Designing an antibody against the archaeal toxin RelE

The target is RelE, the toxin of an archaeal addiction module, and the sequence used here may cover only one domain.

Target sequence: MYNLDIKPEADKIFSKLSKKNKKQLAIIYKKIEEIRNNPEHDYKFLRTPLQSFKRVHIDKHFVLIFKIDHENEIVDIYYFDHHDKVYEWQPKE

The binder is an antibody Fv with a heavy and a light chain.

Starting design: VH: EVQLVESGAEVKKPGSSVKVSCKASGYDFWPFNIHWVRQAPGQGLEWMGGIILIINRTYYAQKFQGRVTITADESTSTAYMELSSLRSEDTAVYYCARSKLFSSYYEDVWGQGTTVTVSS VL: QSALTQPASVSGSLGQSVTISCTGTSSNIHMQRYVSWYQQHPGKAPNLMIYEKNRQSGVSNRFSGSKSGNTASLTISGLQAEDEADYYCSSNPFFIPEVFGGGTKLTVL

Predicted structure:
Amino acid sequence: MYNLDIKPEADKIFSKLSKKNKKQLAIIYKKIEEIRNNPEHDYKFLRTPLQSFKRVHIDKHFVLIFKIDHENEIVDIYYFDHHDKVYEWQPKE
Amino acid sequence: EVQLVESGAEVKKPGSSVKVSCKASGYDFWPFNIHWVRQAPGQGLEWMGGIILIINRTYYAQKFQGRVTITADESTSTAYMELSSLRSEDTAVYYCARSKLFSSYYEDVWGQGTTVTVSS
Amino acid sequence: QSALTQPASVSGSLGQSVTISCTGTSSNIHMQRYVSWYQQHPGKAPNLMIYEKNRQSGVSNRFSGSKSGNTASLTISGLQAEDEADYYCSSNPFFIPEVFGGGTKLTVL
């Protein structure tokens, strides 16, 4: 199982979900665990200009955005939002 | 004030069980994990197990598998650890500690500790 | 024996710097971000000082953590009497179980 790094922007989003939508946060947790256990799976990439980021769907309409660092065995979680808003996201370092 | 308050000290006979409680206050209990760590007199810290509250899943150190049971009650913001088949080497201070949901590798708030003494 | 090796004791004089080591393997130290340090005064619960490369809120900037190869290090500069305590590292490349180092007693001379 790969290690986990939650980027600050994603951490803030998850903190809000702990109050607004506990069920969705639990689903996100289980999906992250799945990714950490299956890091070699061919996850889909976002389109340009976000083509370096992988994504999976949560609850049909939401997207979890991440990278997998195979060299260091880390899953990096960057963002979570409704699929209609993902390409409005401007990644922070 | 963020706190974890543990139940009081216990004196137990070998072969019995102990159940220690850990009541959280001053924060939203559910999005945090709870860990149980013990420390025998003059010894180091030893992780026993933990619970991931949002998915109600428990994990146990192999050494304690089969003797330890960790539970939680969200309605009372309280976690529990029960250790069975007590032996004299189980004499220790038992700590509960919390970690953030995705950061179960470090504990930012600790209970005051519960002394459990196992003697004949 | 702990999978993370710390020296049993370390000492330093007031105002000096000391470094406490925590040695493991590539899988649990070198390749991991999750090396944390705890301070414990006698009769007290452990207190988180360093998590990954960050200091816990309220912890003096005299405390810093670093990692090189299979060794993580806690450095305490400007040593003060209240720094006399036991120090534990923790690193776990996997979510569960967590593993603590054996602990290091710091004596301030």

The site spans helices and neighbouring strands of RelE. L4, I6, F14, L25, A26, Y29 and I32 form a largely hydrophobic patch, bordered by polar and charged residues such as N3, S15, S18, K22, K30, E33 and R36. Antibody residues are always labelled heavy or light, so unlabelled residues belong to the target. Numbering is sequential along each chain and follows no antibody scheme.

All structures and outcomes here are computed predictions, with no binding measurements behind them. Each mutant is made from and compared with the working design, the best so far, which at first is the starting design.

1. Q: What happens when heavy I54L is combined with heavy R57M?
A: The mutant is predicted to bind more weakly. Leucine at heavy 54 keeps the packing against A26 and Y29 and adds L25, but uncharged methionine cannot replace the salt bridge from heavy R57 to E33. The bridge from heavy K100 to D11 also disappears. Lost charge pairing may outweigh the extra packing, though the two mutations cannot be judged separately.

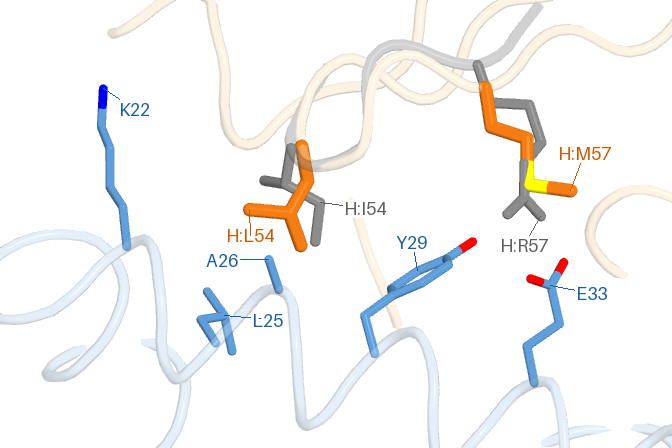
Heavy I54L and heavy R57M, with old side chains in gray, new ones in orange, and target K22, L25, A26, Y29 and E33 in blue. In every panel, a dashed line is a polar contact in that particular model; only those that persist from model to model count as bonds in the text.

2. Q: How does heavy R57N fare together with light Y34V?
A: This pair is predicted to be severely damaging. Asparagine at heavy 57 still reaches E33, but with a hydrogen bond in place of the salt bridge. Light Y34 loses its hydrogen bond to the backbone of L4, which a valine side chain cannot make, and the antibody shifts on the target. Weakening two polar anchors at once plausibly explains the move.

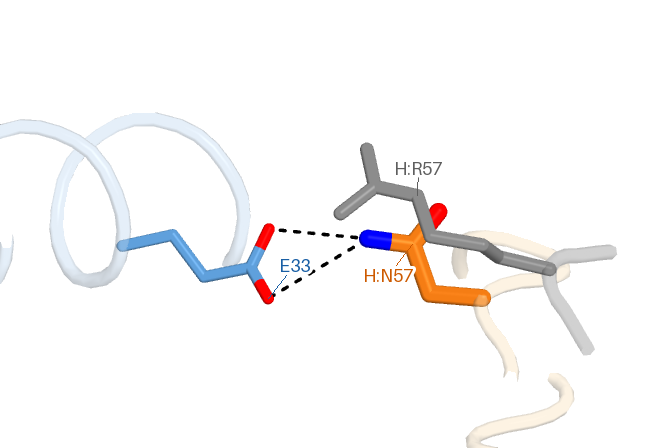
Heavy R57N, shown with target E33.

3. Q: What about heavy R57E with light P93Y?
A: Binding is predicted to weaken. With its charge reversed, heavy 57 leaves E33 and forms a salt bridge with K30. Tyrosine at light 93 only grazes M1 and N3, where proline has no lasting contact. The new bridge may be a poor substitute for the old, or removing the proline may carry its own cost.

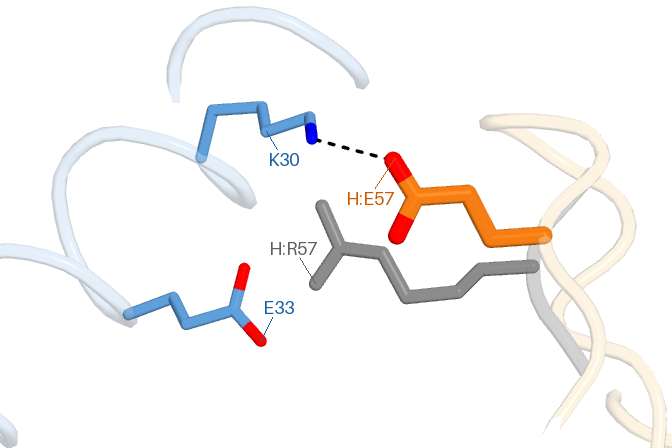
Heavy R57E, shown with target K30 and E33.

4. Q: What do heavy W30M and heavy F102L do together?
A: They are predicted to be damaging. Heavy F102, in CDR-H3, lies against L4, I6, F14, Y29 and I32, and the smaller leucine no longer reaches L4 or I32. Methionine at heavy 30 gives up the tryptophan's contact with K22, although heavy I54 picks that residue up. Poorer coverage of the hydrophobic patch is a likely contributor.

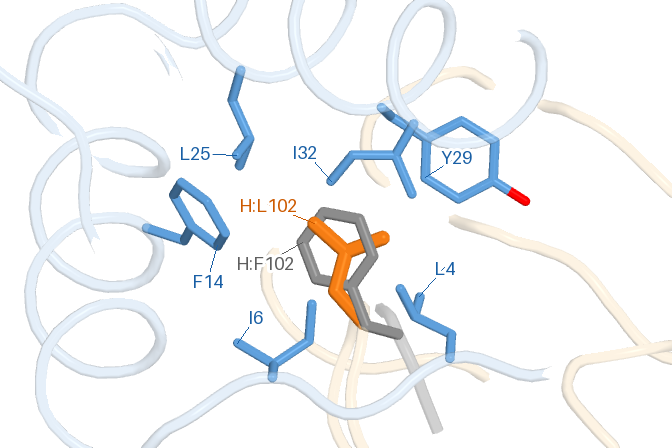
Heavy F102L among target L4, I6, F14, L25, Y29 and I32.

5. Q: Suppose heavy W30L is paired with heavy I54L. What follows?
A: The mutant is predicted to bind more tightly and becomes the working design. Leucine at heavy 30 keeps the contact with K22, while heavy 54 moves from A26 and Y29 to K22, L25 and A26. Lysine has a long hydrocarbon stem, which may suit the two leucines.

Heavy I54L and the loss of the bridge from heavy K100 to D11 occur both here and in mutant 1. That points toward heavy R57M as the earlier liability, without showing which leucine helps here.

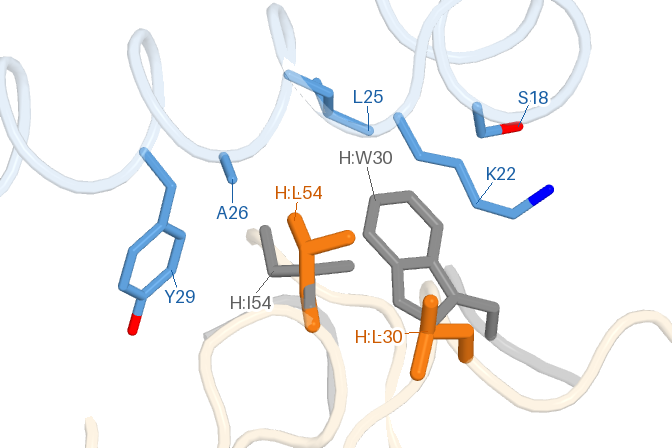
Heavy W30L and heavy I54L, shown with target S18, K22, L25, A26 and Y29.

6. Q: What is the effect of heavy I55L with light F95T?
A: The pair is predicted to be tolerated, with binding about unchanged, and it is not carried forward. Leucine at heavy 55 covers A26, Y29 and K30 just as isoleucine does, as one might expect of similar hydrophobic side chains. Threonine at light 95 gains a contact with M1 that phenylalanine lacks, with no evident net benefit.

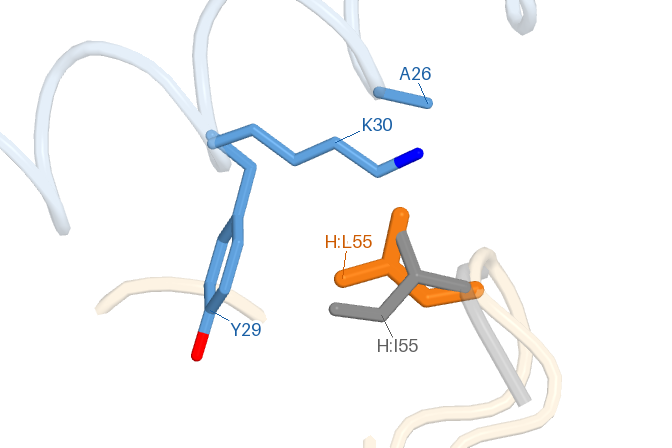
Heavy I55L beside target A26, Y29 and K30.

7. Q: How does the design respond to light Y34E and light P93Q?
A: Weaker binding is predicted. In the working design light Y34 only brushes N3, L4, D5 and I74, and glutamate loses even that. Glutamine at light 93 adds faint contacts with M1 and Y2 to those with N3 and R36. Such marginal contacts explain little, though a negative charge near D5 or a loop loosened by losing proline could contribute.

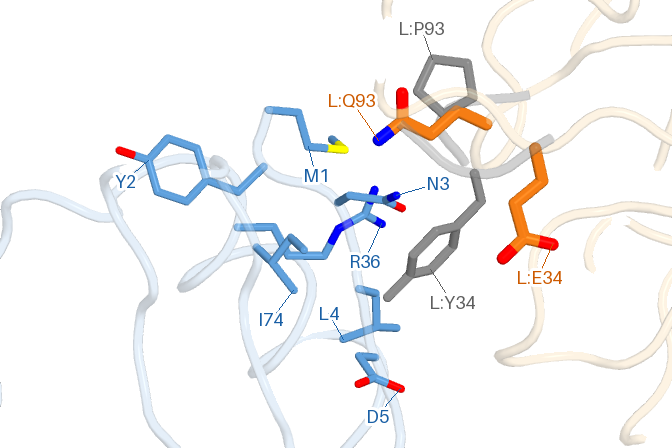
Light P93Q and light Y34E, shown with target M1, Y2, N3, L4, D5, R36 and I74.

8. Q: And heavy R57G with light I96V?
A: This mutant is predicted to bind more weakly. Glycine has no side chain to pair with E33, and valine at light 96 loses a fleeting touch on M1. The salt bridge seems the more important loss, since every replacement of heavy R57 so far accompanies weaker predicted binding, although always alongside a second mutation.

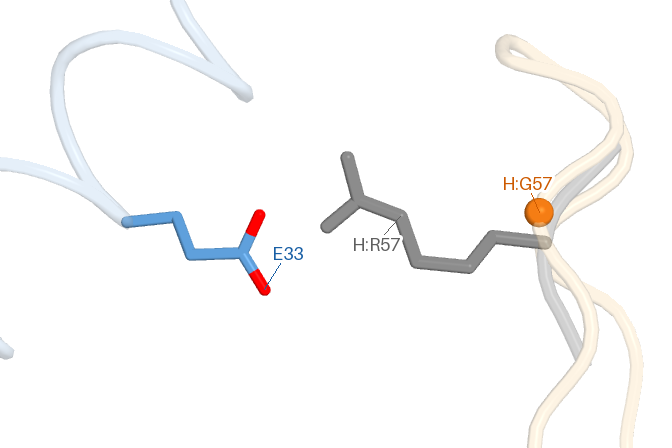
Heavy R57G, shown with target E33.

9. Q: Where do heavy L101R and light R33Y lead?
A: The prediction is much weaker binding. Heavy L101 rests on L25 and Y29, whereas arginine leaves them and only skims D11 and S15. Tyrosine at light 33 firms up a faint contact with N3. As the antibody repositions, light F95 meets Y29 and R36, but heavy F102 loses L4 and I32, and light F94 loses R36. A charge at the hydrophobic patch may be what unsettles the arrangement.

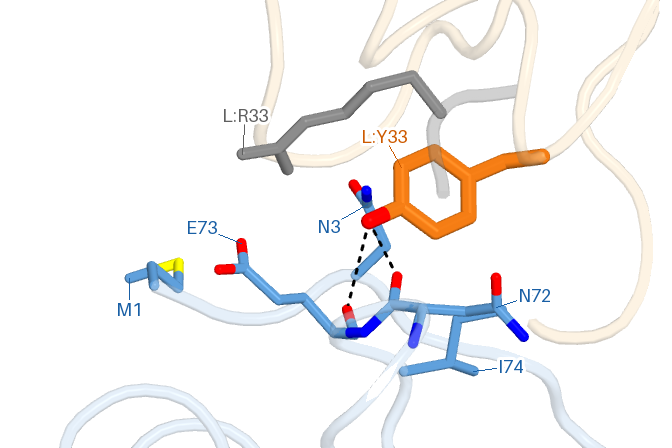
Light R33Y, shown with target M1, N3, N72, E73 and I74.

10. Q: What comes of heavy L54F with light P93M?
A: The combination is predicted to be strongly damaging. Phenylalanine at heavy 54 keeps K22 and L25 but loses A26, and light 93 trades slight contacts with N3 and R36 for packing against D5 and I74. The antibody shifts, gaining light-chain contacts that include a salt bridge from light R33 to D69. Meanwhile heavy P31 leaves S18, heavy I52 leaves Y29 and heavy L101 leaves L25. Either larger side chain could be displacing the heavy chain from the helices.

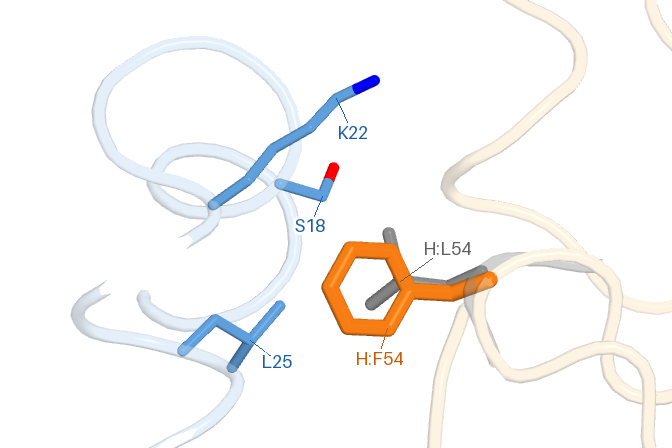
Heavy L54F with target S18, K22 and L25, the old binder laid onto the new pose.

11. Q: What should we expect from heavy Y59F with heavy F102L?
A: This mutant is predicted to bind far more weakly. Heavy Y59 hydrogen-bonds to E33 in the working design, and phenylalanine lacks the hydroxyl to do so. Leucine at heavy 102 keeps I6, F14 and Y29 but gives up L4, L25 and I32. Heavy K100 regains its bridge to D11 and light F94 moves from R36 to L4, apparently too little to offset the polar and hydrophobic losses.

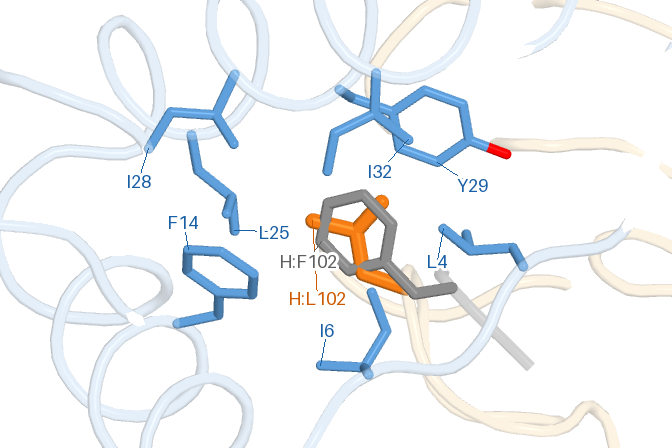
Heavy F102L, shown with target L4, I6, F14, L25, I28, Y29 and I32.

12. Q: What if heavy F102L comes with heavy I55K instead?
A: A large loss of binding is predicted. The mutant cannot be placed reliably on the target, so its contacts cannot explain the result. In the working design, heavy I55 lies against A26, Y29 and K30, and heavy F102 covers the hydrophobic patch. A lysine near K30 might add repulsion to the cost of losing the ring, but that is conjecture.

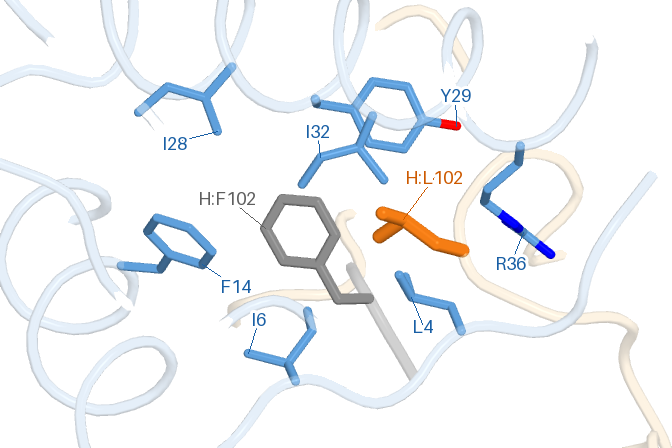
Heavy F102L, shown with target L4, I6, F14, I28, Y29, I32 and R36.

13. Q: How do heavy P31L and heavy S104P fare?
A: They are predicted to be advantageous, and both enter the working design. Leucine at heavy 31 keeps the proline's contact with S18 and extends along the helix to S15. Heavy L54 gains Y29 and the framework residue heavy E74 forms a salt bridge with K22, while heavy L101 loses L25. Heavy 104 has no stable target contact before or after, although proline could stiffen CDR-H3. The benefit may come from broader packing, loop shape or both.

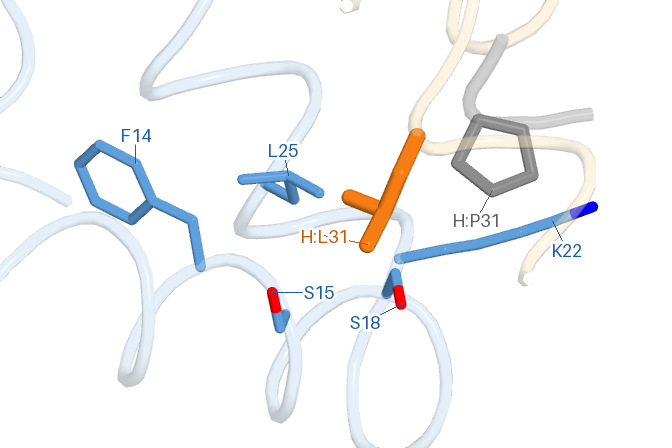
Heavy P31L beside target F14, S15, S18, K22 and L25.

14. Q: What happens with heavy F102M and heavy Y105Q?
A: Predicted binding falls sharply. Of all the ring's partners at heavy 102, methionine keeps only F14. In the working design heavy Y105 packs against N3 and hydrogen-bonds to both N3 and the backbone of L4, and glutamine does none of this. The antibody shifts, with heavy D28 and heavy L31 engaging K22 in place of heavy L30, and heavy L54 losing Y29. The two aromatic residues probably help seat CDR-H3.

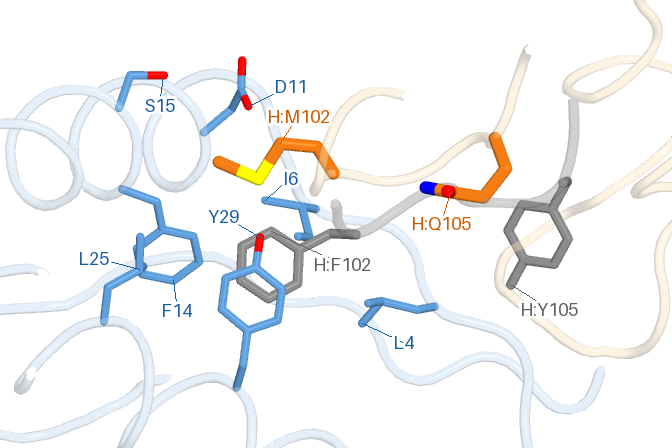
Heavy F102M and heavy Y105Q, shown with target L4, I6, D11, F14, S15, L25 and Y29.

15. Q: What about heavy D28N with heavy Y105G?
A: The pair is predicted to be damaging. Asparagine at heavy 28 hydrogen-bonds to S18, where aspartate only grazes S15, S18 and K19. Glycine at heavy 105 removes the tyrosine's packing and hydrogen bonds along the strand at N3 and L4. A new backbone hydrogen bond between light M31 and N3 appears, but the gains seem not to cover that loss.

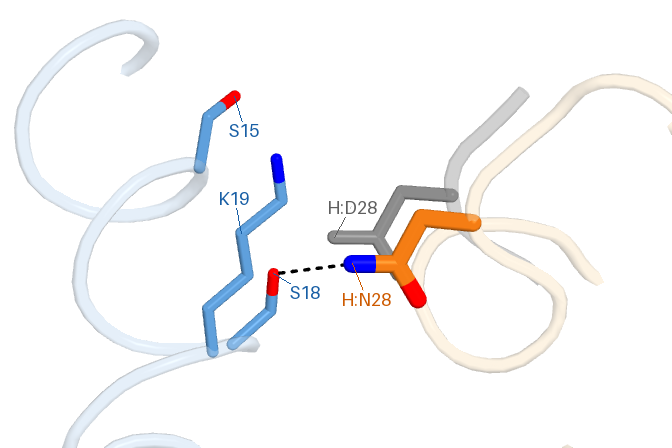
Heavy D28N beside target S15, S18 and K19.

16. Q: How does heavy Y105G behave alongside light P93K?
A: The mutant is predicted to bind more weakly. Lysine at light 93 brushes N3 much as proline does, while heavy 105 again loses its hold on N3 and L4. The same outcome with two different partner mutations suggests that the missing tyrosine is responsible.

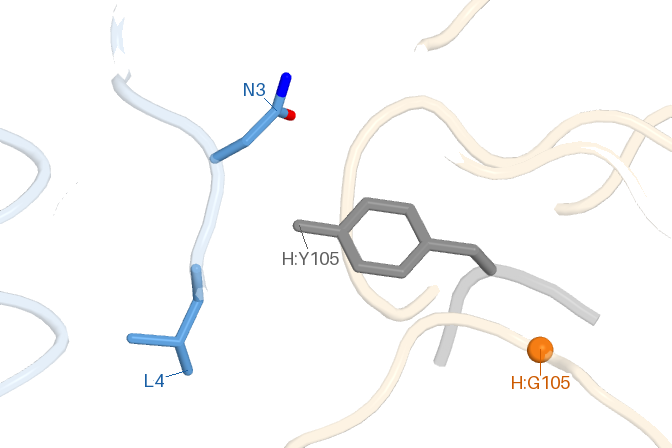
Heavy Y105G, shown with target N3 and L4.

17. Q: What results from heavy D28E with heavy F102V?
A: These mutations are predicted to be severely damaging. Glutamate at heavy 28 swaps faint contacts for a salt bridge with K22, but valine at heavy 102 reaches only F14 and S15. The antibody moves, and although heavy L101 gains a backbone hydrogen bond with Y29, heavy L30 loses K22, heavy L31 loses S15 and heavy I52 loses Y29. A short, branched side chain probably cannot span the patch as phenylalanine does.

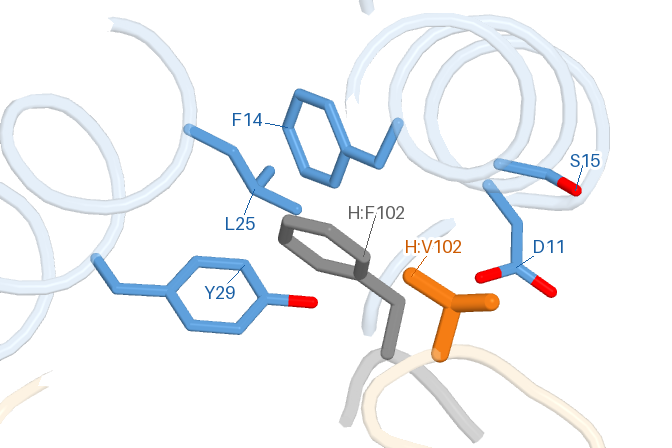
Heavy D28E's partner mutation, heavy F102V, with target D11, F14, S15, L25 and Y29, the old binder laid onto the new pose.

The best design overall is mutant 13, which carries heavy W30L, heavy P31L, heavy I54L and heavy S104P. It is predicted to bind far more tightly than the starting design, and its interface is modelled with confidence.

Final design: VH: EVQLVESGAEVKKPGSSVKVSCKASGYDFLLFNIHWVRQAPGQGLEWMGGIILLINRTYYAQKFQGRVTITADESTSTAYMELSSLRSEDTAVYYCARSKLFSPYYEDVWGQGTTVTVSS VL: QSALTQPASVSGSLGQSVTISCTGTSSNIHMQRYVSWYQQHPGKAPNLMIYEKNRQSGVSNRFSGSKSGNTASLTISGLQAEDEADYYCSSNPFFIPEVFGGGTKLTVL

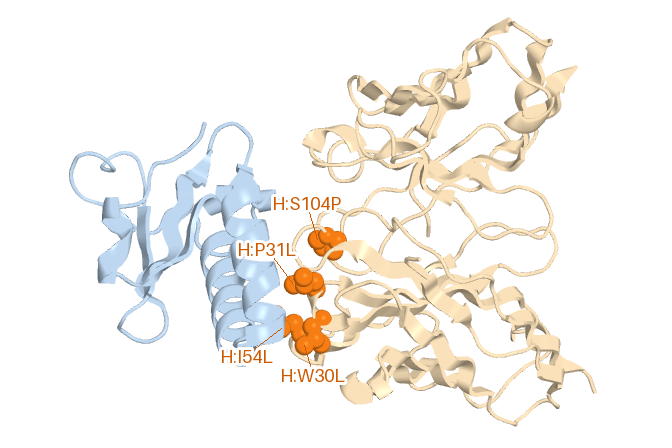
The whole final complex, with the target in pale blue, the binder in pale orange and the side chains that differ from the start as orange spheres.

So what does RelE want from a binder? At the centre, the predictions favor phenylalanine at heavy 102, spanning L4, I6, F14, L25, Y29 and I32. At the edges, they favor tyrosine at heavy 105 for packing and hydrogen bonding along N3 and L4, and arginine at heavy 57 for pairing with E33.

Along the helices they favor medium-sized aliphatic side chains: leucines at heavy 30 and heavy 31 against K22, S15 and S18, with heavy I52, heavy L54, heavy I55 and heavy L101 gathered around Y29. Leucine also appears acceptable at heavy 55. Heavy E74 pairs with K22, light R33 rests on N3, light F94 meets L4 and R36, and heavy P104 may help through loop shape.

The predictions argue against smaller or nonaromatic residues at heavy 102 and heavy 105, losing the positive charge at heavy 57, adding one at heavy 55 or heavy 101, and placing a bulky ring at heavy 54. No mutant that replaces light Y34 or light P93 helps either. Because the mutations come in pairs, each single-position preference is an inference, but the pattern is consistent: new contacts at the rim do not make up for lost packing at the centre.